Editing a minibinder against a Clostridiaceae spore coat protein

The target is a spore coat protein from Clostridiaceae, possibly one domain of it: MYPNPKFDESNLKVLENQMSYEAMMNKKYNLYASYFNDAQLKILCQNSAEKHKENYNNLLNYIESNHKSTF

The starting binder is: MKKGESFEEFLERLRNLPKINPNEMVKKLEKEGKILFDEEEEKIARKYRKKMIEASKKSGEEYIKQEGNFPKAVEKIAERKNKQ

Co-folded model of the target and the binder:
Amino acid sequence: MYPNPKFDESNLKVLENQMSYEAMMNKKYNLYASYFNDAQLKILCQNSAEKHKENYNNLLNYIESNHKSTF
Amino acid sequence: MKKGESFEEFLERLRNLPKINPNEMVKKLEKEGKILFDEEEEKIARKYRKKMIEASKKSGEEYIKQEGNFPKAVEKIAERKNKQ
């Protein structure tokens, strides 16, 4: 097993924390969208939720792409 | 990674993050019923929306700052509404 400096303990912890945050924010913004009647507020929340979902997916893909057994 | 966890177990845990309810306040609010903001509460939220839009025109750093403020404002309003 070769060392991978991108996946040291500190970097994996940062990535995990960021992914947890993005997943949480996706759920929060979907909930917030339900609080409003105002279409522009709903759209803001829906767009923000989608952005956080994309960020989560991008981080997951980054980790999977740098793990040889995944591909 | 957790103590004794393989990398594959770590990945599976990360894949499952969207299934977890990550915020106890959100969970409590969902449990207590539907929340719908009134006109004055929406007026407050519109001020924060305007700040987010203006920030996105300036920089990614400014947008991240203002995007952090919007959830705080919404949750504060929701908490006050639950006390009525």

Every structure and outcome here is a computed prediction, not a laboratory measurement.

Round 1 is p.Arg46Glu, and the variant's predicted grip on the target loosens sharply. Binder Arg46, in helix 3, forms a salt bridge with target Asp38 and rests against target Leu41. With glutamate, no reliable bound arrangement emerges, plausibly because two negative charges now face each other. The starting design stays the parent, meaning the best design so far.

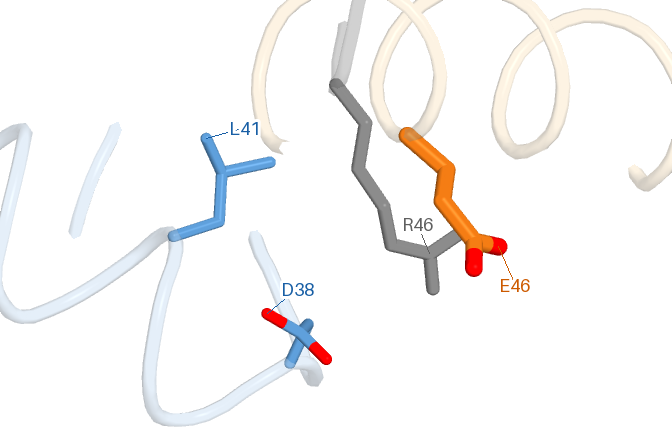
The p.Arg46Glu site with target Asp38 and Leu41, showing the old side chain in gray, the new one in orange and target residues in blue. The close-ups each come from a single predicted structure, whose polar contacts are dashed; the discussion ignores those that don't recur across predictions.

In round 2, with p.Arg15Lys + p.Pro18Val + p.Glu30Gln + p.Glu67Ala, the binder is expected to bind much less tightly. Its Lys15 keeps the salt bridge to target Glu64, but positions 15 and 18 lose backbone hydrogen bonds to target Tyr56 and Lys27. Binder Ala67 cannot make glutamate's side-chain bonds to target Tyr29 and His52, though its backbone bonds to Tyr29. Binder Gln30 reaches target Tyr35, which loses its backbone bond with binder Phe37. No single edit can be blamed.

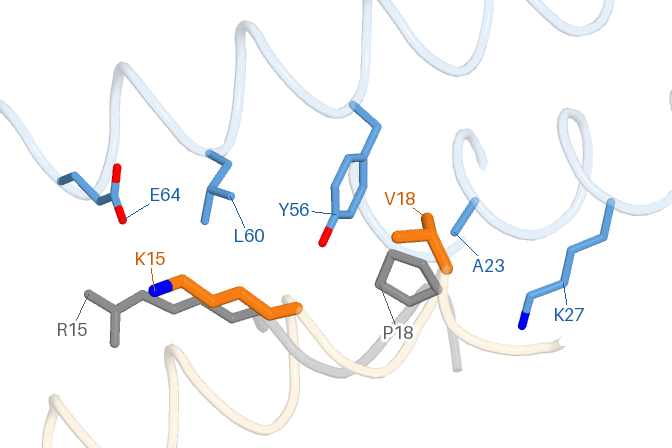
The p.Arg15Lys + p.Pro18Val sites with target Lys27, Tyr56, Leu60 and Glu64.

Round 3 is p.Glu42Lys, and what it does to modelled binding is weaken it greatly. Binder Glu42, in helix 3, lies against target Phe36 and Leu41 and hydrogen-bonds to the backbone of target Asn37 and Asp38, despite the aspartate's like charge. Lysine's side chain cannot accept such bonds, which may be why this variant has no dependable placement.

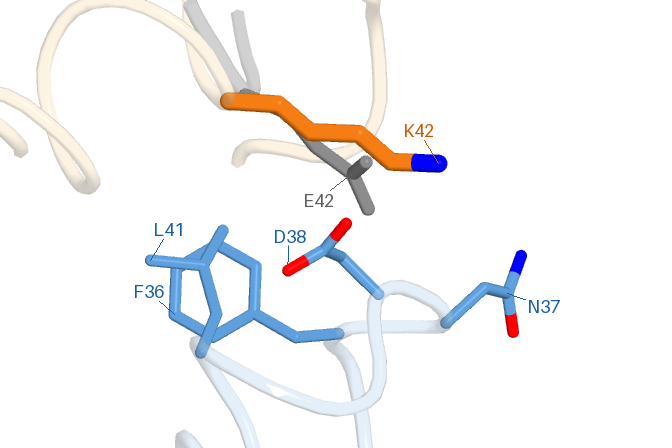
The p.Glu42Lys site with target Phe36, Asn37, Asp38 and Leu41.

Judged against the parent, round 4's p.Met1Glu + p.Arg13His + p.Leu14Glu + p.Phe37Arg confers greatly diminished predicted binding. In the parent, Met1 touches target Leu12, Arg13 pairs with target Glu16, Leu14 covers target Glu16 and Met19, and Phe37 meets target Tyr35 and Phe36. Putting charges at three hydrophobic contacts probably hurts, but the complex is too uncertain to show how.

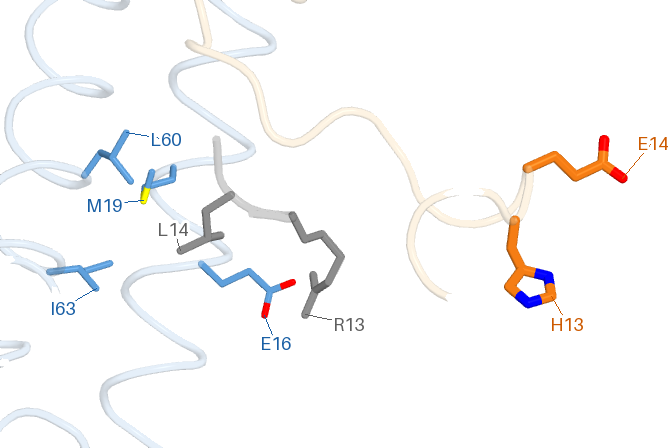
The p.Arg13His + p.Leu14Glu sites, overlaid on the parent's pose, with target Glu16, Met19, Leu60 and Ile63.

Introducing p.Phe37Tyr + p.Glu42Gln + p.Phe70Tyr + p.Ala78Gly in round 5 lowers computed affinity steeply, leaving no trustworthy complex. Binder Phe70, in helix 4, normally sits among target Tyr29, Phe36, Leu44 and Cys45, where an added hydroxyl may fit poorly. The other edits all border target residues 35 to 38, and glycine can destabilize a helix, so the cause stays open.

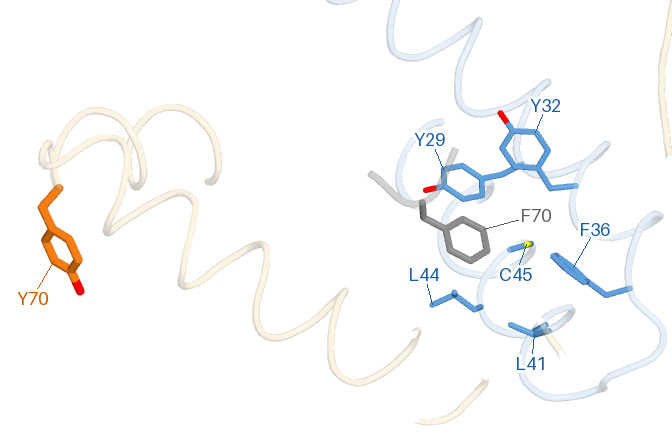
The p.Phe70Tyr site, overlaid on the parent's pose, with target Tyr29, Phe36, Leu44 and Cys45.

According to the prediction, round 6's p.Arg49Gln makes the binder worse at holding the target. Binder Arg49, in helix 3, lies along target Gln40, Leu41 and Leu44 and hydrogen-bonds to Gln40. Glutamine keeps the leucine contacts and bonds to the Gln40 backbone, but no longer packs against that residue. A shorter, polar side chain may cover this patch less well.

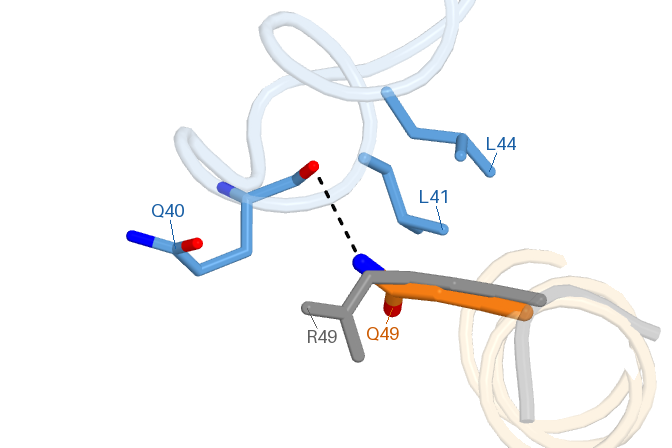
The p.Arg49Gln site with target Gln40, Leu41 and Leu44.

Round 7 is p.Glu42Tyr, and the modelled grip loosens drastically. The binder finds no convincing position. As with lysine, the likely loss is the carboxylate that bonds to the backbone of target Asn37 and Asp38, which a bulky ring would mimic poorly.

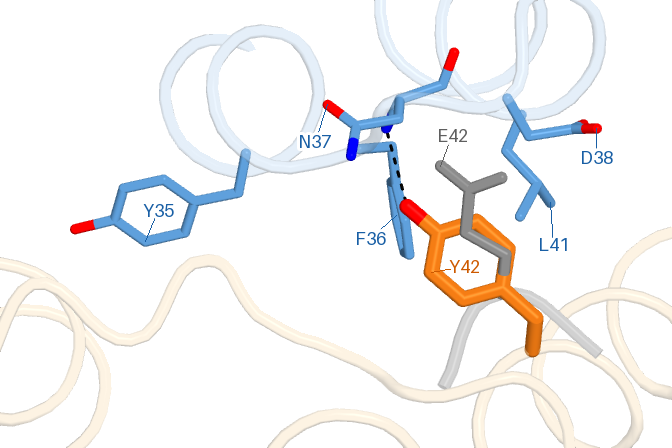
The p.Glu42Tyr site with target Phe36, Asn37, Asp38 and Leu41.

In round 8, with p.Pro71Val, the binder is expected to bind more tightly. Its Pro71, in helix 4, contacts target Met25 and Tyr32. Valine keeps only Tyr32, while binder Glu67 takes up the contact with Met25. Replacing proline restores a backbone NH and may let the helix settle better. This variant becomes the parent.

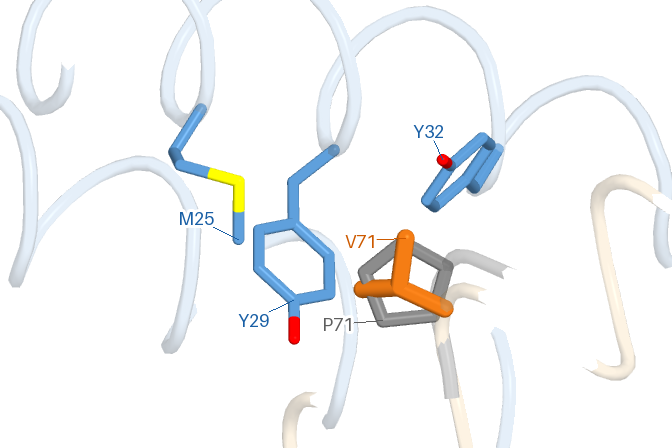
The p.Pro71Val site with target Met25, Tyr29 and Tyr32.

Round 9 is p.Leu36Glu, which leaves predicted binding about as it is. This binder loop residue trades packing against target Phe36 and Asn37 for a hydrogen bond to Asn37, apparently an even exchange. The edit is not kept.

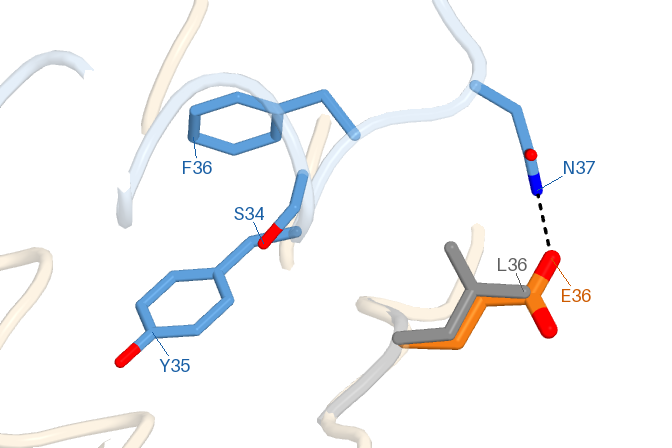
The p.Leu36Glu site with target Ser34, Tyr35, Phe36 and Asn37.

Judged against the parent, round 10's p.Pro18Asp confers no real change in computed binding. Binder Pro18, in helix 1, touches target Tyr56 and makes a backbone bond to target Lys27, whereas aspartate only grazes both. Those contacts seem dispensable, and the parent stands.

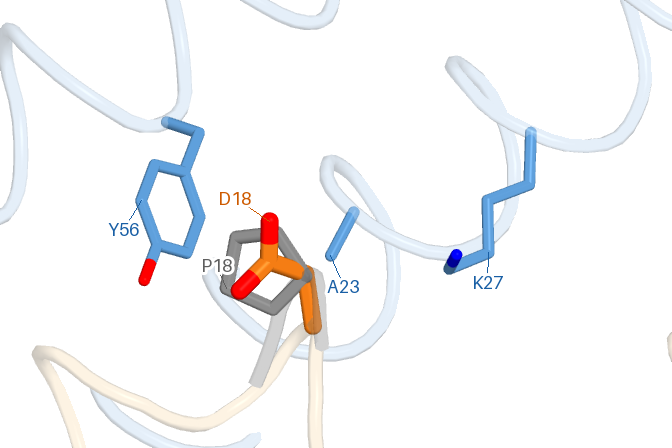
The p.Pro18Asp site with target Ala23, Lys27 and Tyr56.

Introducing p.Asn16His + p.Leu29Arg + p.Ile35Met + p.Glu42Lys in round 11 keeps predicted affinity roughly level. On the binder, His16 makes no lasting contact, Arg29 largely lets go of target Leu31, and Met35 still meets target Tyr35. Binder Lys42 loses glutamate's bonding pattern but hydrogen-bonds to target Asn37 and touches Leu41. The contacts do not explain why lysine is tolerated here and not in round 3; binder Val71 or the accompanying edits could matter. None of the four is kept.

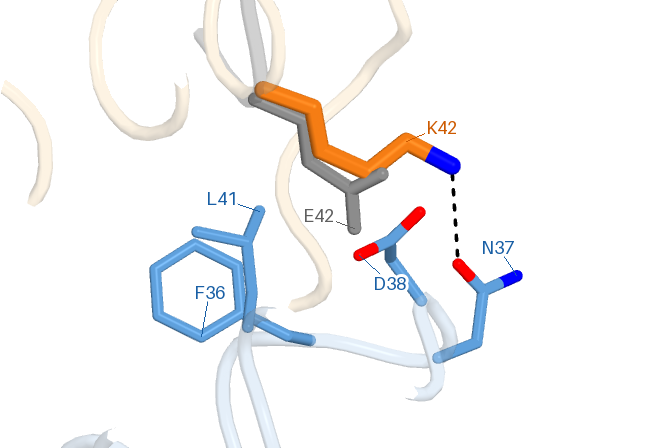
The p.Glu42Lys site with target Phe36, Asn37, Asp38 and Leu41.

According to the prediction, round 12's p.Leu11Trp + p.Ile35Tyr + p.Glu42Phe + p.Ala45Val makes the binder far worse at holding the target. The whole binder shifts, and its residue 11 leaves target Ile63 for target Phe7, Leu12, Asn66 and His67. Binder position 35 loses target Tyr35, and Phe42 lacks glutamate's bonds to the target backbone, while Val45 keeps alanine's partners. The added bulk may be more than the original fit allows.

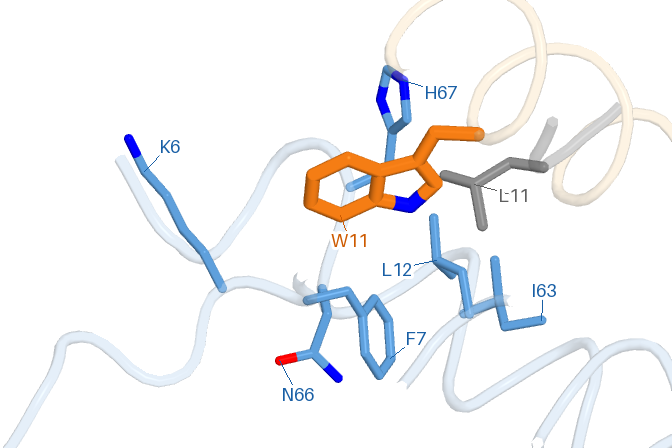
The p.Leu11Trp site, with the parent overlaid on the new pose, near target Phe7, Leu12, Ile63, Asn66 and His67.

Round 13 is p.Ile20Val, and the predicted grip neither tightens nor loosens appreciably. Binder Ile20 only brushes target Lys27 and valine has no stable partner, so there seems little to lose. The parent is unchanged.

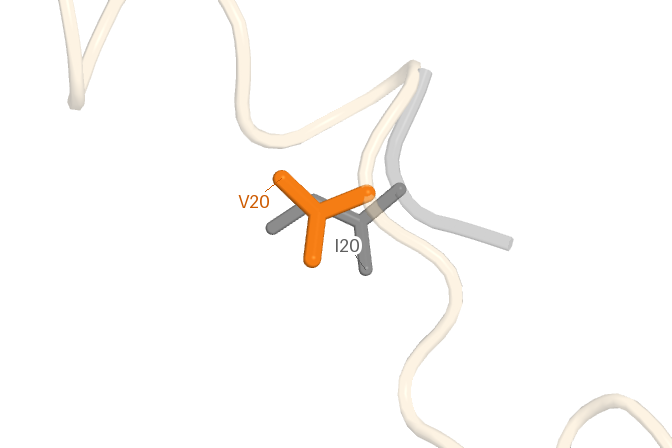
The p.Ile20Val site, with no target residue near enough to draw.

In round 14, with p.Phe7Leu + p.Phe37Trp + p.Val74Ser + p.Glu75Asp, the binder is expected to bind far less tightly. The parent's Phe7 nestles among target Phe7, Leu12, Ile63 and His67, its Val74 meets target Tyr32 and Tyr35, and its Glu75 bonds to target Lys28 and Tyr32. Shrinking these while enlarging binder Phe37 could disturb several patches, but the new contacts cannot be read reliably.

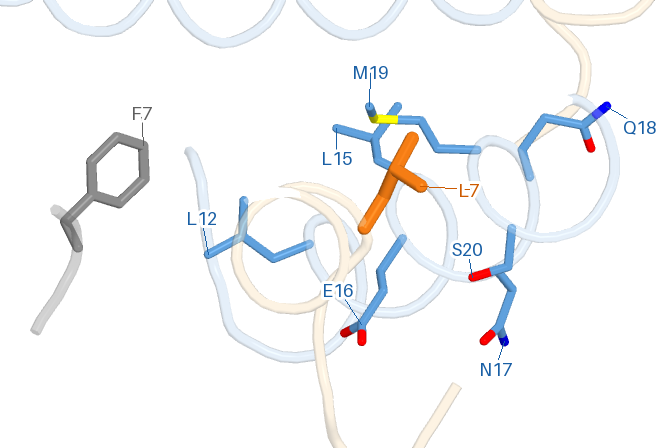
The p.Phe7Leu site, overlaid on the parent's pose, with target Leu12, Leu15, Glu16 and Met19.

Round 15 is p.Pro18Leu + p.Leu36Ser + p.Arg49Met + p.Val71Leu, which leaves modelled binding essentially as it is. Binder Leu18 spreads over target Ala23, Asn26, Lys53 and Tyr56, binder Ser36 bonds to target Asn37, and binder Met49 preserves arginine's packing. Binder Leu71 adds target Met25 and Tyr29, but binder Glu75 loses target Lys28 and Tyr32. Gains and losses may cancel, and nothing is carried forward.

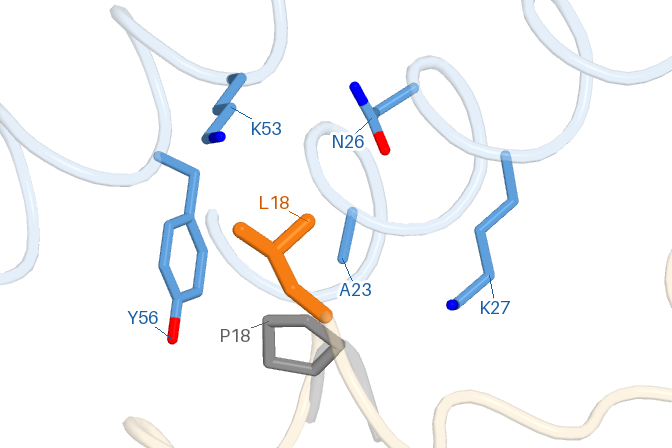
The p.Pro18Leu site with target Ala23, Asn26, Lys53 and Tyr56.

Judged against the parent, round 16's p.Arg49Met confers about the same predicted binding. In this parent, Arg49 lies against target Gln40, Leu41 and Leu44 without a hydrogen bond, and methionine does likewise. Together with round 6, this suggests that a long nonpolar stretch matters more than charge. Arginine stays.

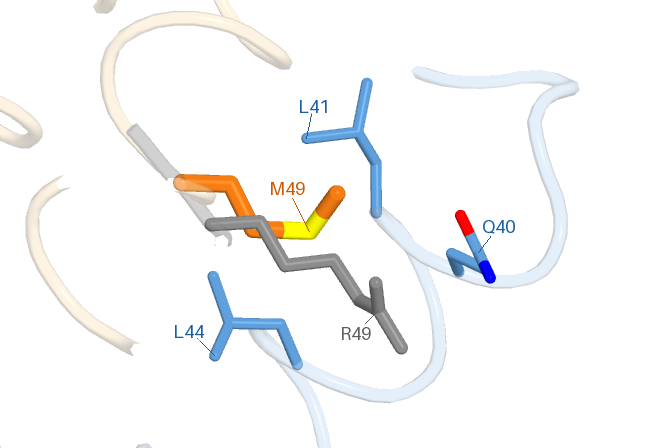
The p.Arg49Met site with target Gln40, Leu41 and Leu44.

Introducing p.Ile35Val + p.Arg49Met + p.Tyr63Leu + p.Val71Leu in round 17 keeps computed affinity near the parent's. Binder Val35 and Met49 retain the old packing, and position 63 gives up only glancing contacts. As in round 15, binder Leu71 gains target Met25 and Tyr29 while binder Glu75 disengages. Since p.Arg49Met alone spares Glu75, the larger leucine is the likely cause. These edits are not kept.

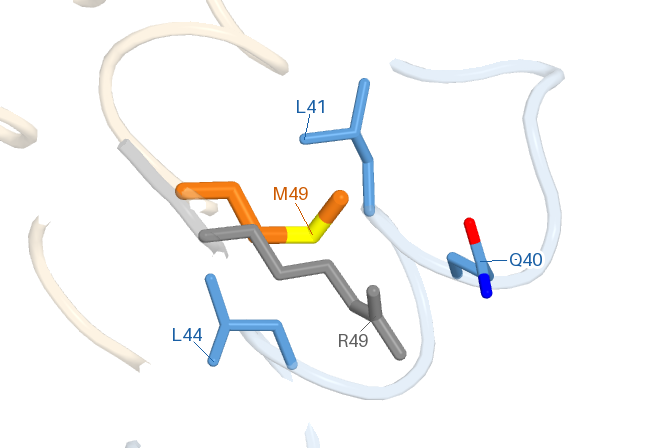
The p.Arg49Met site beside target Gln40, Leu41 and Leu44.

According to the prediction, round 18's p.Ile20Lys + p.Met25Lys + p.Glu32Leu + p.Ala78Val makes the binder better at holding the target. Binder Val78 offers target Tyr35 more nonpolar surface than alanine. Binder Lys25 skims target Met24 and Lys28, while binder Lys20 and Leu32 make no lasting contact. In helix 2, binder Leu29 gains target Lys28 and binder Glu30 gains target Leu31. Fuller packing or a better-seated helix could be responsible, but no edit is isolated. All four are kept.

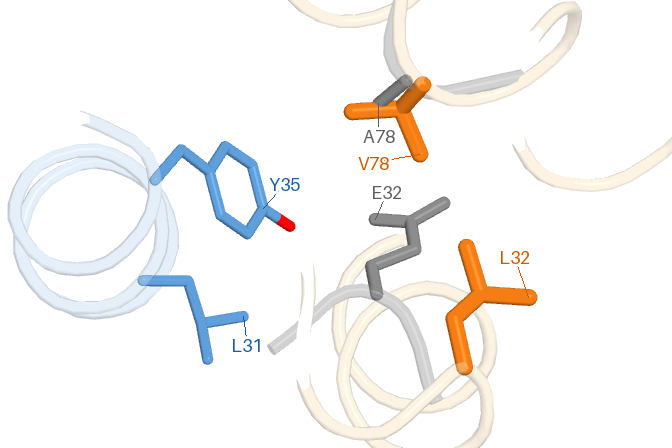
The p.Glu32Leu + p.Ala78Val sites with target Leu31 and Tyr35.

The best design overall carries p.Ile20Lys + p.Met25Lys + p.Glu32Leu + p.Pro71Val + p.Ala78Val. It has a confidently modelled interface and is predicted to bind far better than the start.

Its sequence is: MKKGESFEEFLERLRNLPKKNPNEKVKKLEKLGKILFDEEEEKIARKYRKKMIEASKKSGEEYIKQEGNFVKAVEKIVERKNKQ

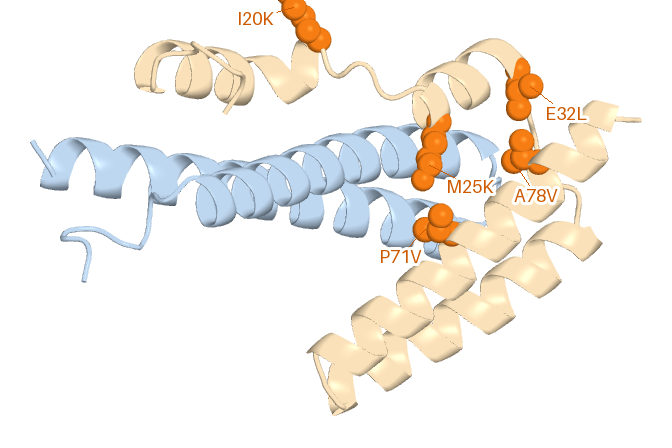
The final complex, with the target pale blue, the binder pale orange and side chains that differ from the start as orange spheres.

For this target, the predictions favor a binder with a positive Arg46 opposite target Asp38, a Glu42 carboxylate against the neighboring target backbone, and a long side chain at 49, arginine or methionine, over target Leu41 and Leu44. They prefer valine to proline at binder position 71, with Val78 supported only as part of a group. The favored designs also retain hydrophobic Phe7, Leu11, Leu14, Phe37, Phe70 and Val74 and hydrogen-bonding Glu67, though these are tested only in combinations. Binder positions 18, 20 and 36 are forgiving. The predictions argue against an acid at 46, glutamine at 49 and, with one exception in combination, replacing Glu42. More tentatively, they disfavor adding charge or bulk at several hydrophobic contacts at once.